# Side-chain swaps in a nanobody against a Spo0E family protein

The target is an aspartyl-phosphate phosphatase Spo0E family protein from Clostridium.

Target sequence: MYLPQKYINKEKYMNLKLRIINKELESLRALLHFLLNHKDPTDKMVVCCSQQLDEVIVKYQKIKATCKKAA

Starting nanobody, numbered sequentially: QVQLQESGGGLVQAGGSLRLSCTTSGRLSSDYAMSWFRQAPGEEREFVGAIAHLVGTTDYADSVKGRFTISRDNAKNTFYLQMNSLKTEDTAVYYCAAFDLSTEDPEGPFDYWGQGTQVTVSS

In silico complex, binder last:
């Protein structure tokens, strides 16, 4: 009775994860573009947004690599 | 361990509105998504939408886009699904789920699910 956590299959789960993370990338890229139009690249907000974007890119790439291994 | 509790389900007429709540307790990682799924009798669970906690980005299934809105109240550890322009096809048990967006569990499905709340849309 410890299997109810798997209400969706592994492939569908990974695709949803990537879908959501891709939306995060889209949002951060749009935000960074907006900030760079209004602020200097060394501004704390620009740097913070850029660092967050880098973290999400790494996350996306690692999850995609995991999908390749499972294939 | 995380516990999820849905509330706000009920009977509503087509064209009406309803707001579902999902309260979380326990330890969630800083990098998670809160998701809503729904399941009608005899069907598989269908993705409805999600909010990524860290960035606050939302994503919705095409069947509900423009009608449903996910929001959050961080002070109350509560996420909401505002459902507008409800259709009889929206009748289902709605589940709140949390899953880890990190890379640390590549084989992990959604680890945390609520018990579900029934939404019934009458014609």
């Amino acid at each position: 009775m410890y299997l109810p956590q798997k209400y969706i299959n592994k492939e569908k789960y990974m695709n949803l994860k990537l879908r959501i993370i891709n939306k995060e990338l889209e949002s951060l890229r749009a935000l960074l573009h907006f900030l760079l139009n209004h602020k200097d690249p060394t501004d704390k907000m620009v740097v913070c947004c850029s660092q967050q974007l880098d973290e999400v890119i790494v996350k996306y790439q690692k999850i995609k690599a995991t999908c390749k291994k499972a294939a | 361990q995380v516990q999820l509790q849905e509330s706000g389900g009920g009977l509503v007429q087509a064209g009406g509105s309803l707001r579902l709540s999902c309260t979380t307790s326990g330890r969630l990682s800083s990098d998670y998504a809160m998701s809503w799924f729904r399941q009608a009798p005899g069907e598989e669970r269908e993705f409805v939408g999600a909010i990524a906690h860290l960035v606050g980005t939302t994503d919705y299934a095409d069947s509900v886009k423009g009608r449903f809105t996910i929001s959050r109240d961080n002070a109350k550890n509560t996420f909401y699904l505002q459902m507008n322009s409800l259709k009889t096809e929206d009748t289902a048990v709605y589940y709140c789920a949390a899953f880890d967006l990190s890379t640390e569990d590549p084989e992990g499905p959604f680890d945390y699910w609520g018990q579900g709340t029934q939404v019934t849309v009458s014609s």

All structures and binding effects are computed predictions, not experimental measurements.

## 1. V55T + T103D

Binder Val55 (CDR2) packs against target Glu24 and Leu28, while Thr103 (CDR3) grazes target Ile63. Predicted affinity improves, and this variant becomes the running best. Thr55 hydrogen-bonds to target Glu24, and Asp103 forms a salt bridge with target Lys62. Either pairing with a charged neighbor could explain the gain.

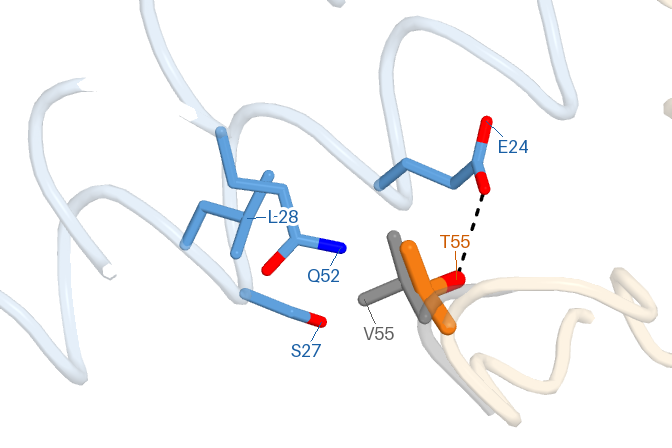
V55T near target Glu24 and Leu28, with the old side chain gray, the new orange and target residues blue. These views use one predicted model apiece and draw its polar contacts as dashes; the text goes by what most predictions agree on, which may be fewer bonds.

## 2. T55N + D103N

Binder Thr55 and Asp103 pair with target Glu24 and Lys62. The computed outcome is a decline in binding. Asn55 only skims the target, and neutral Asn103 trades the salt bridge for a backbone hydrogen bond to target Lys17. Either loss may contribute.

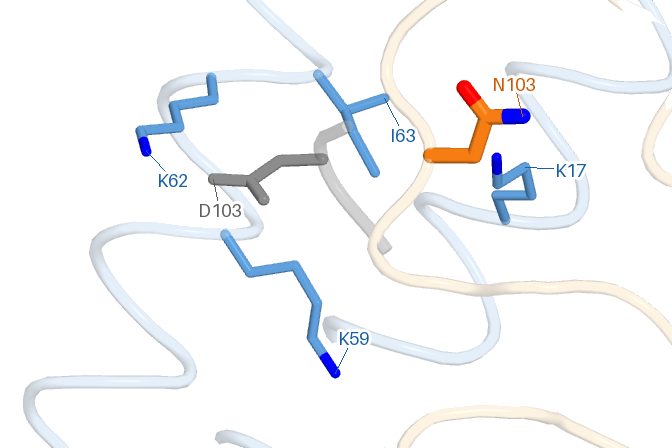
D103N near target Lys17 and Lys62.

## 3. D100S + L101V

In CDR3, Asp100 makes backbone hydrogen bonds to target Tyr13 and Lys17, and Leu101 rests against target Lys17 and Ile20. The model says the swaps greatly weaken the interface. Ser100 keeps only the Lys17 bond, and Val101 meets target Ile21 and Lys59 instead. Valine may be too short to replace leucine, though its effect is not isolated.

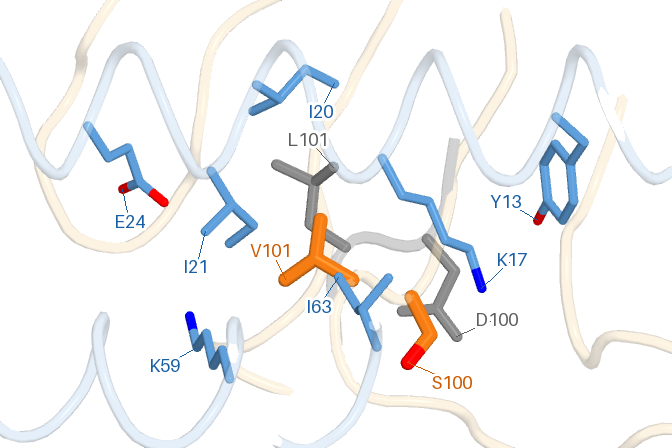
D100S + L101V near target Tyr13, Lys17 and Ile20.

## 4. S102P + F110E

In CDR3, Ser102 has a backbone hydrogen bond to target Lys17, and Phe110 touches target Ile8. Predicted affinity worsens. Pro102 lies against target Lys59, while Glu110 finds no stable partner. Proline's rigidity or the added charge may unsettle the loop.

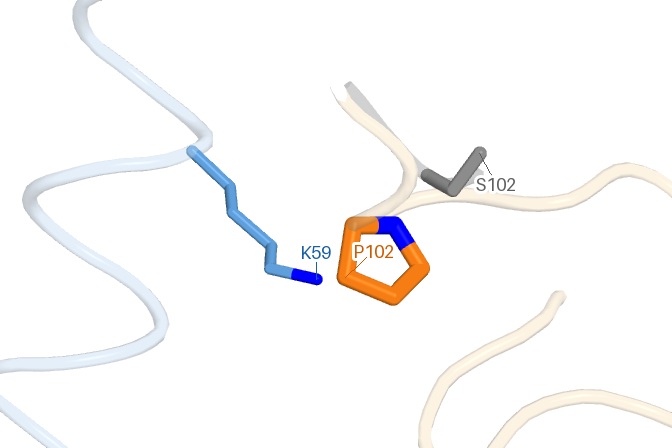
S102P near target Lys59.

## 5. T55L + F110P

Binder Thr55 hydrogen-bonds to target Glu24, and binder Phe110 contacts target Ile8. The expected result is weaker binding. Leu55, lacking a hydroxyl, leaves Glu24 for target Ser27 and Leu28, and Pro110 meets target Tyr13. Framework Arg45 also loses target Tyr7, so the cost may be spread across several sites.

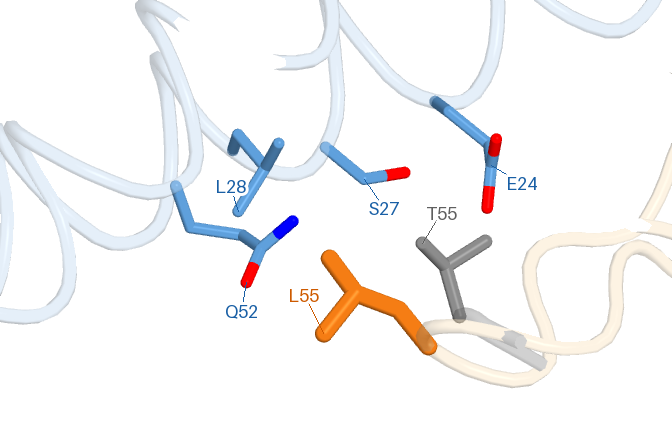
T55L near target Glu24, Ser27 and Leu28.

## 6. L101Q + F110M

Binder Leu101 covers target Lys17 and Ile20, and binder Phe110 meets target Ile8. The modelled interface weakens. Gln101 makes only glancing contacts and Met110 holds none steadily. A polar amide probably suits this nonpolar surface less well than leucine does.

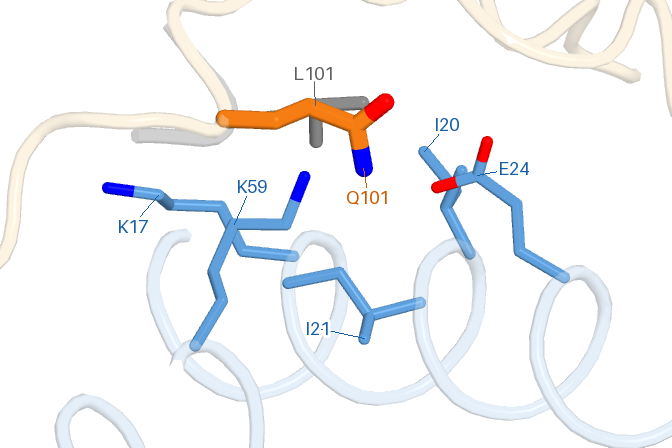
L101Q near target Lys17, Ile20 and Ile21.

## 7. T55L + E107R

Binder Thr55 bonds to target Glu24, and Glu107 (CDR3) forms a salt bridge with target Lys10. Predicted affinity falls. Leu55 again shifts to target Ser27 and Leu28, while Arg107 has no lasting contact. Reversing the charge near a lysine plausibly hurts, but Leu55 may share the blame.

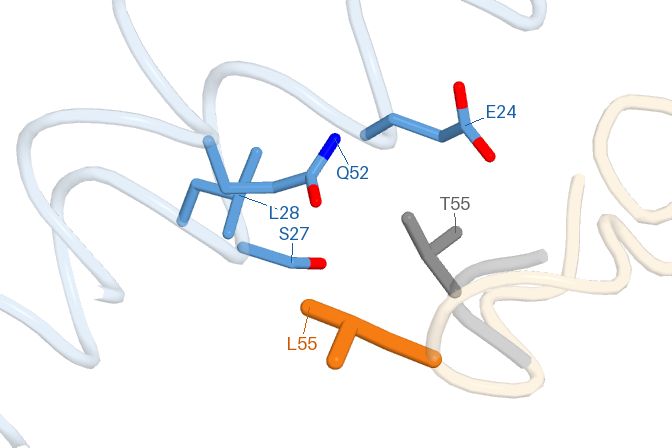
T55L beside target Glu24, Ser27, Leu28 and Gln52.

## 8. T57S + G108E

Thr57 (CDR2) sits against target Lys23 and Glu24, and Gly108 (CDR3) brushes target Tyr13. Computed binding is essentially unchanged, so the running best stands. Ser57 retains both contacts and hydrogen-bonds to target Ser27, suggesting that threonine's methyl group is dispensable. Glu108 finds no steady partner.

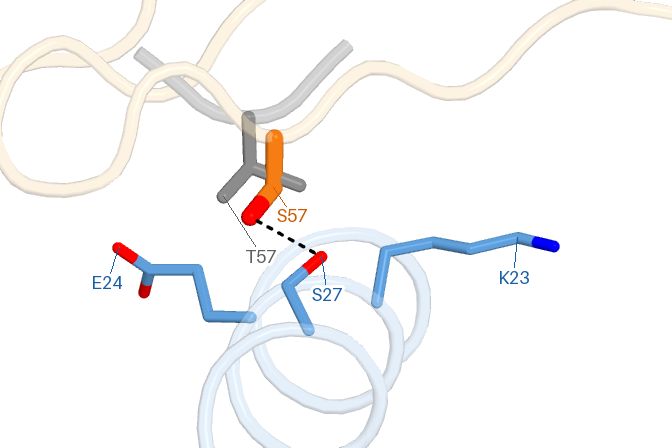
T57S near target Lys23, Glu24 and Ser27.

## 9. P106E + F110L

In CDR3, Pro106 touches target Thr66 and Phe110 touches target Ile8. The model leaves the interface about as strong, and neither swap is kept. Glu106 still reaches Thr66, whereas Leu110 lets go of Ile8. Losing that contact alone therefore seems unlikely to explain the earlier declines involving position 110.

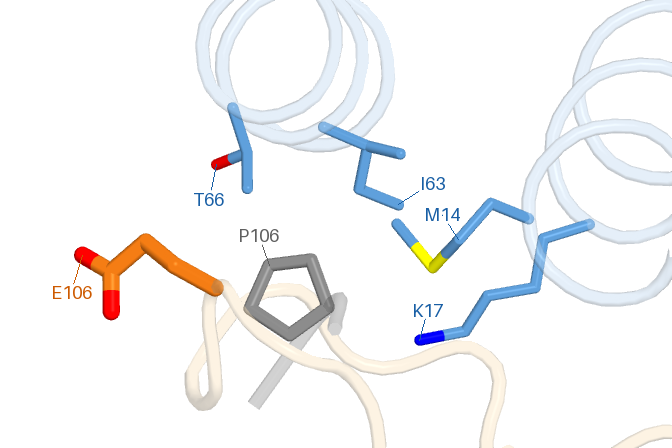
P106E near target Met14 and Thr66.

## 10. H53L + F99I

His53 (CDR2) has no stable target contact, while Phe99 (CDR3) packs against target Ile8, Tyr13 and Leu16. Predicted affinity rises, and both swaps join the running best. Leu53 remains unengaged, and Ile99 contacts target Tyr13 and Lys17. Binder Leu101 gains target Ile21, while binder Asp103 leaves target Lys62. A smaller hydrophobic residue at 99 may let CDR3 settle better, although a contribution from Leu53 cannot be excluded.

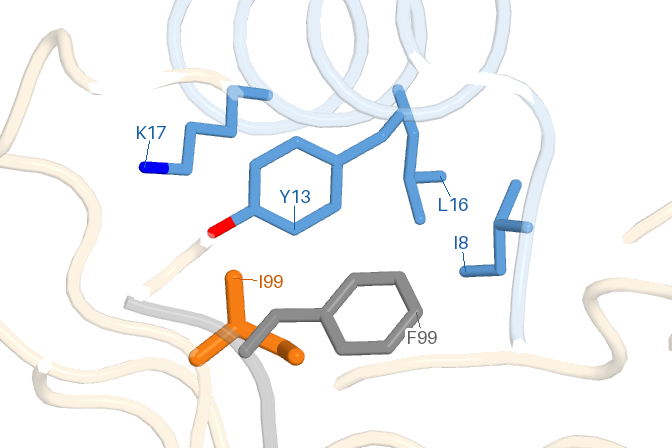
F99I near target Ile8, Tyr13, Leu16 and Lys17.

## 11. L101Y + P106M

Binder Leu101 now spans target Lys17, Ile20 and Ile21, and binder Pro106 touches target Lys10 and Met14. The computed outcome is a steep decline. Tyr101 keeps leucine's partners and adds target Lys59, while Met106 retains only Met14. Binder Ser102 and Glu104 lose their bonds to target Lys62, suggesting that aromatic bulk or the loss of proline's rigidity rearranges the loop.

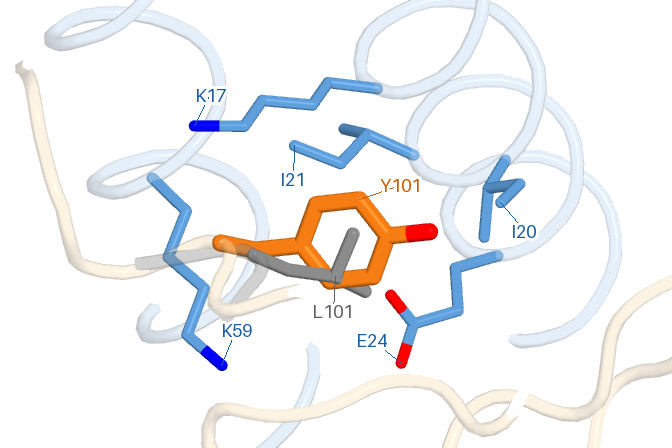
L101Y near target Lys17, Ile20, Ile21 and Lys59.

## 12. S35T + D100E

Ser35 (CDR1) grazes target Ile20, and binder Asp100 has a backbone hydrogen bond to target Lys17. The modelled interface holds its strength, and the running best stays. Thr35 remains a marginal contact. Glu100 preserves the charge and the backbone bond, probably explaining the tolerance.

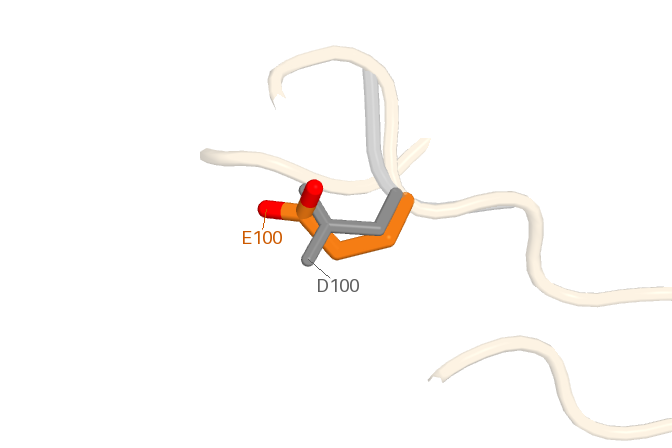
D100E, with no target residue near enough to draw.

## 13. D103S + G108N

Binder Asp103 now makes a backbone hydrogen bond to target Lys17, and binder Gly108 skims target Tyr13. Predicted affinity is maintained, and the swaps are not carried forward. Ser103 keeps the bond, which apparently needs no acidic side chain, and Asn108 makes no lasting contact.

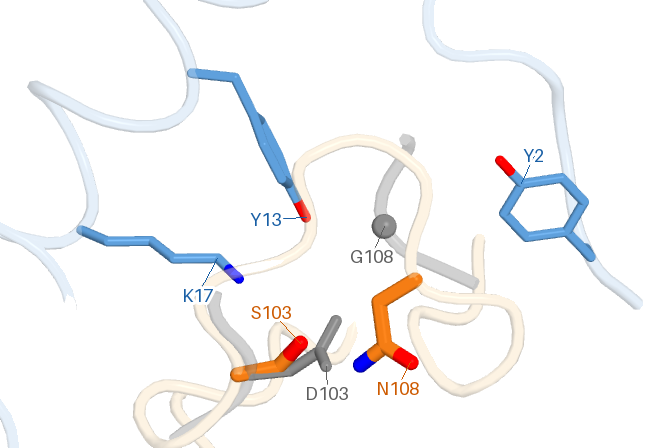
D103S + G108N near target Tyr2, Tyr13 and Lys17.

## 14. A33D + L101I

Ala33 (CDR1) and binder Leu101 both press on target Ile20, with the leucine also reaching target Lys17 and Ile21. Binding is expected to decline. The nanobody shifts its pose: Asp33 only brushes Ile20, and Ile101 contacts target Lys59 while making a backbone bond to Lys17. A charge beside hydrophobic Ile20, or altered branching at 101, could disrupt the packing.

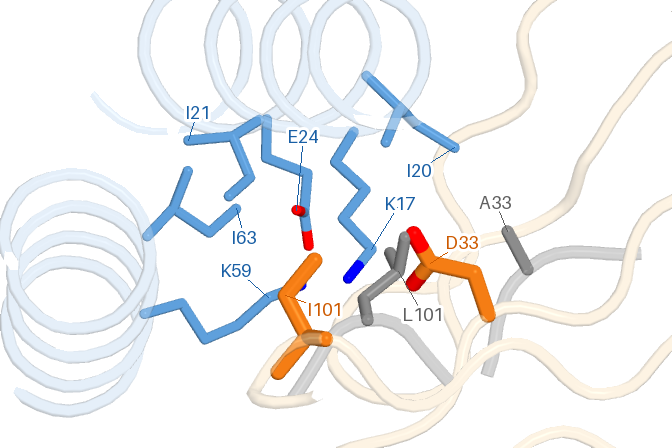
A33D + L101I near target Lys17, Ile20 and Lys59.

## 15. L101N + S102G

Binder Leu101 lies across target Lys17, Ile20 and Ile21, and binder Ser102 has a backbone hydrogen bond to target Lys62. The model says the interface weakens sharply. Asn101 retains only Ile21, and Gly102 loses the bond. Reduced hydrophobic coverage and a looser loop are both plausible causes.

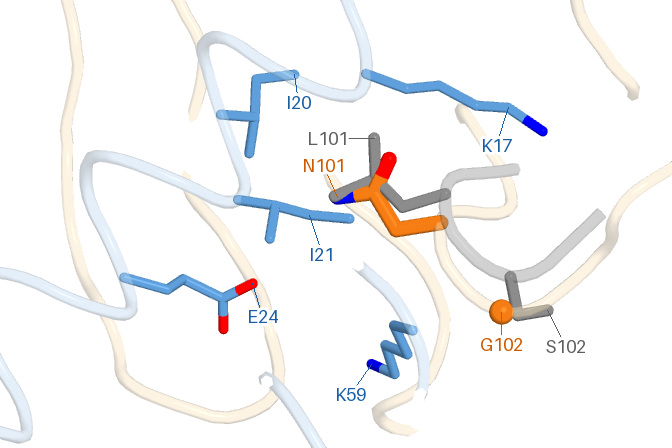
L101N + S102G near target Lys17, Ile20 and Ile21.

## 16. T57S + D103S

Binder Thr57 contacts target Lys23 and Glu24, and binder Asp103 has its backbone bond to target Lys17. Predicted affinity improves, making this variant the running best. Ser57 keeps Lys23 and Ser103 keeps the bond. Binder Leu54, Thr55 and Leu101 gain packing with target Gln52, Ser27 and Lys59, respectively, although Thr55 loses its hydrogen bond. Smaller side chains may allow closer seating, but each swap appeared earlier in a neutral variant, so neither earns sole credit.

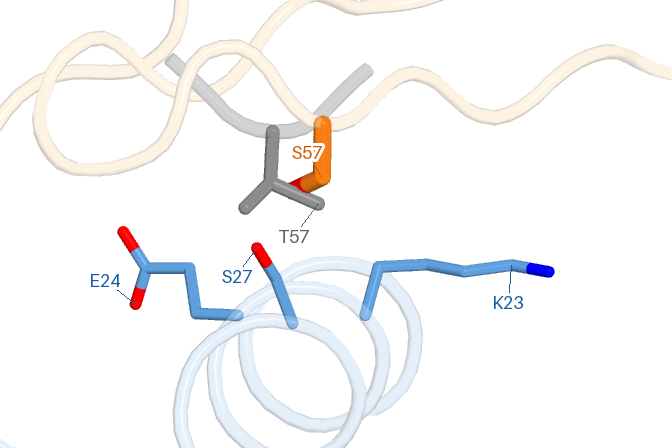
T57S beside target Lys23, Glu24 and Ser27.

## 17. A50W + L54A

In CDR2, Ala50 touches target Ile20, and Leu54 rests on target Glu24 and Gln52. The computed outcome is a large decline. Trp50 reaches target Ile20 and Lys23, but binder Ser57 and Asp59 lose their packing against that lysine, and Ala54 scarcely reaches the target. Crowding at 50, a gap at 54, or both may be responsible.

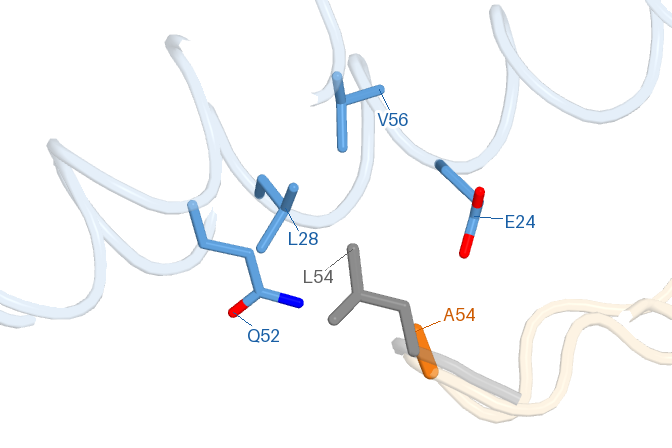
L54A near target Glu24 and Gln52.

## What the predictions favor

The best design is variant 16, which carries H53L + V55T + T57S + F99I + T103S and is predicted to bind far better than the start.

Final sequence: QVQLQESGGGLVQAGGSLRLSCTTSGRLSSDYAMSWFRQAPGEEREFVGAIALLTGSTDYADSVKGRFTISRDNAKNTFYLQMNSLKTEDTAVYYCAAIDLSSEDPEGPFDYWGQGTQVTVSS

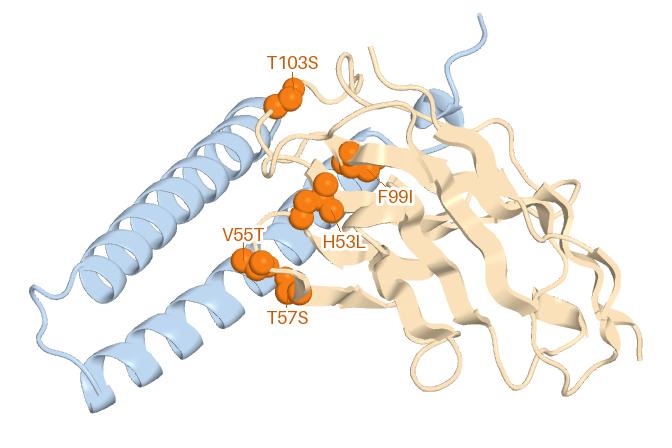
The final complex, with the target pale blue, the binder pale orange and changed side chains as orange spheres.

The predictions favor closely fitted nonpolar side chains along the target helix from Tyr13 to Ile21. Binder Ala33 and Ala50 meet target Ile20, Ile99 and Leu101 in CDR3 cover the neighboring surface, and framework Phe37 and Phe47 contact target Leu16. Every variant replacing Leu101 fares worse, though each includes a second swap.

Around this core, the favored binder has Leu54 and Thr55 against target Glu24 and a small Ser57 against target Lys23. Its acidic Asp59 and Glu107 pair with target Arg19 and Lys10. Binder positions 100 and 103 hold target Lys17 through backbone bonds and tolerate some variation.

With the caveat that all swaps are paired, the predictions argue against charge at binder position 33, bulk at 50, truncation at 54, leucine or asparagine at 55, replacement of Leu101, proline or glycine at 102, and a positive charge at 107.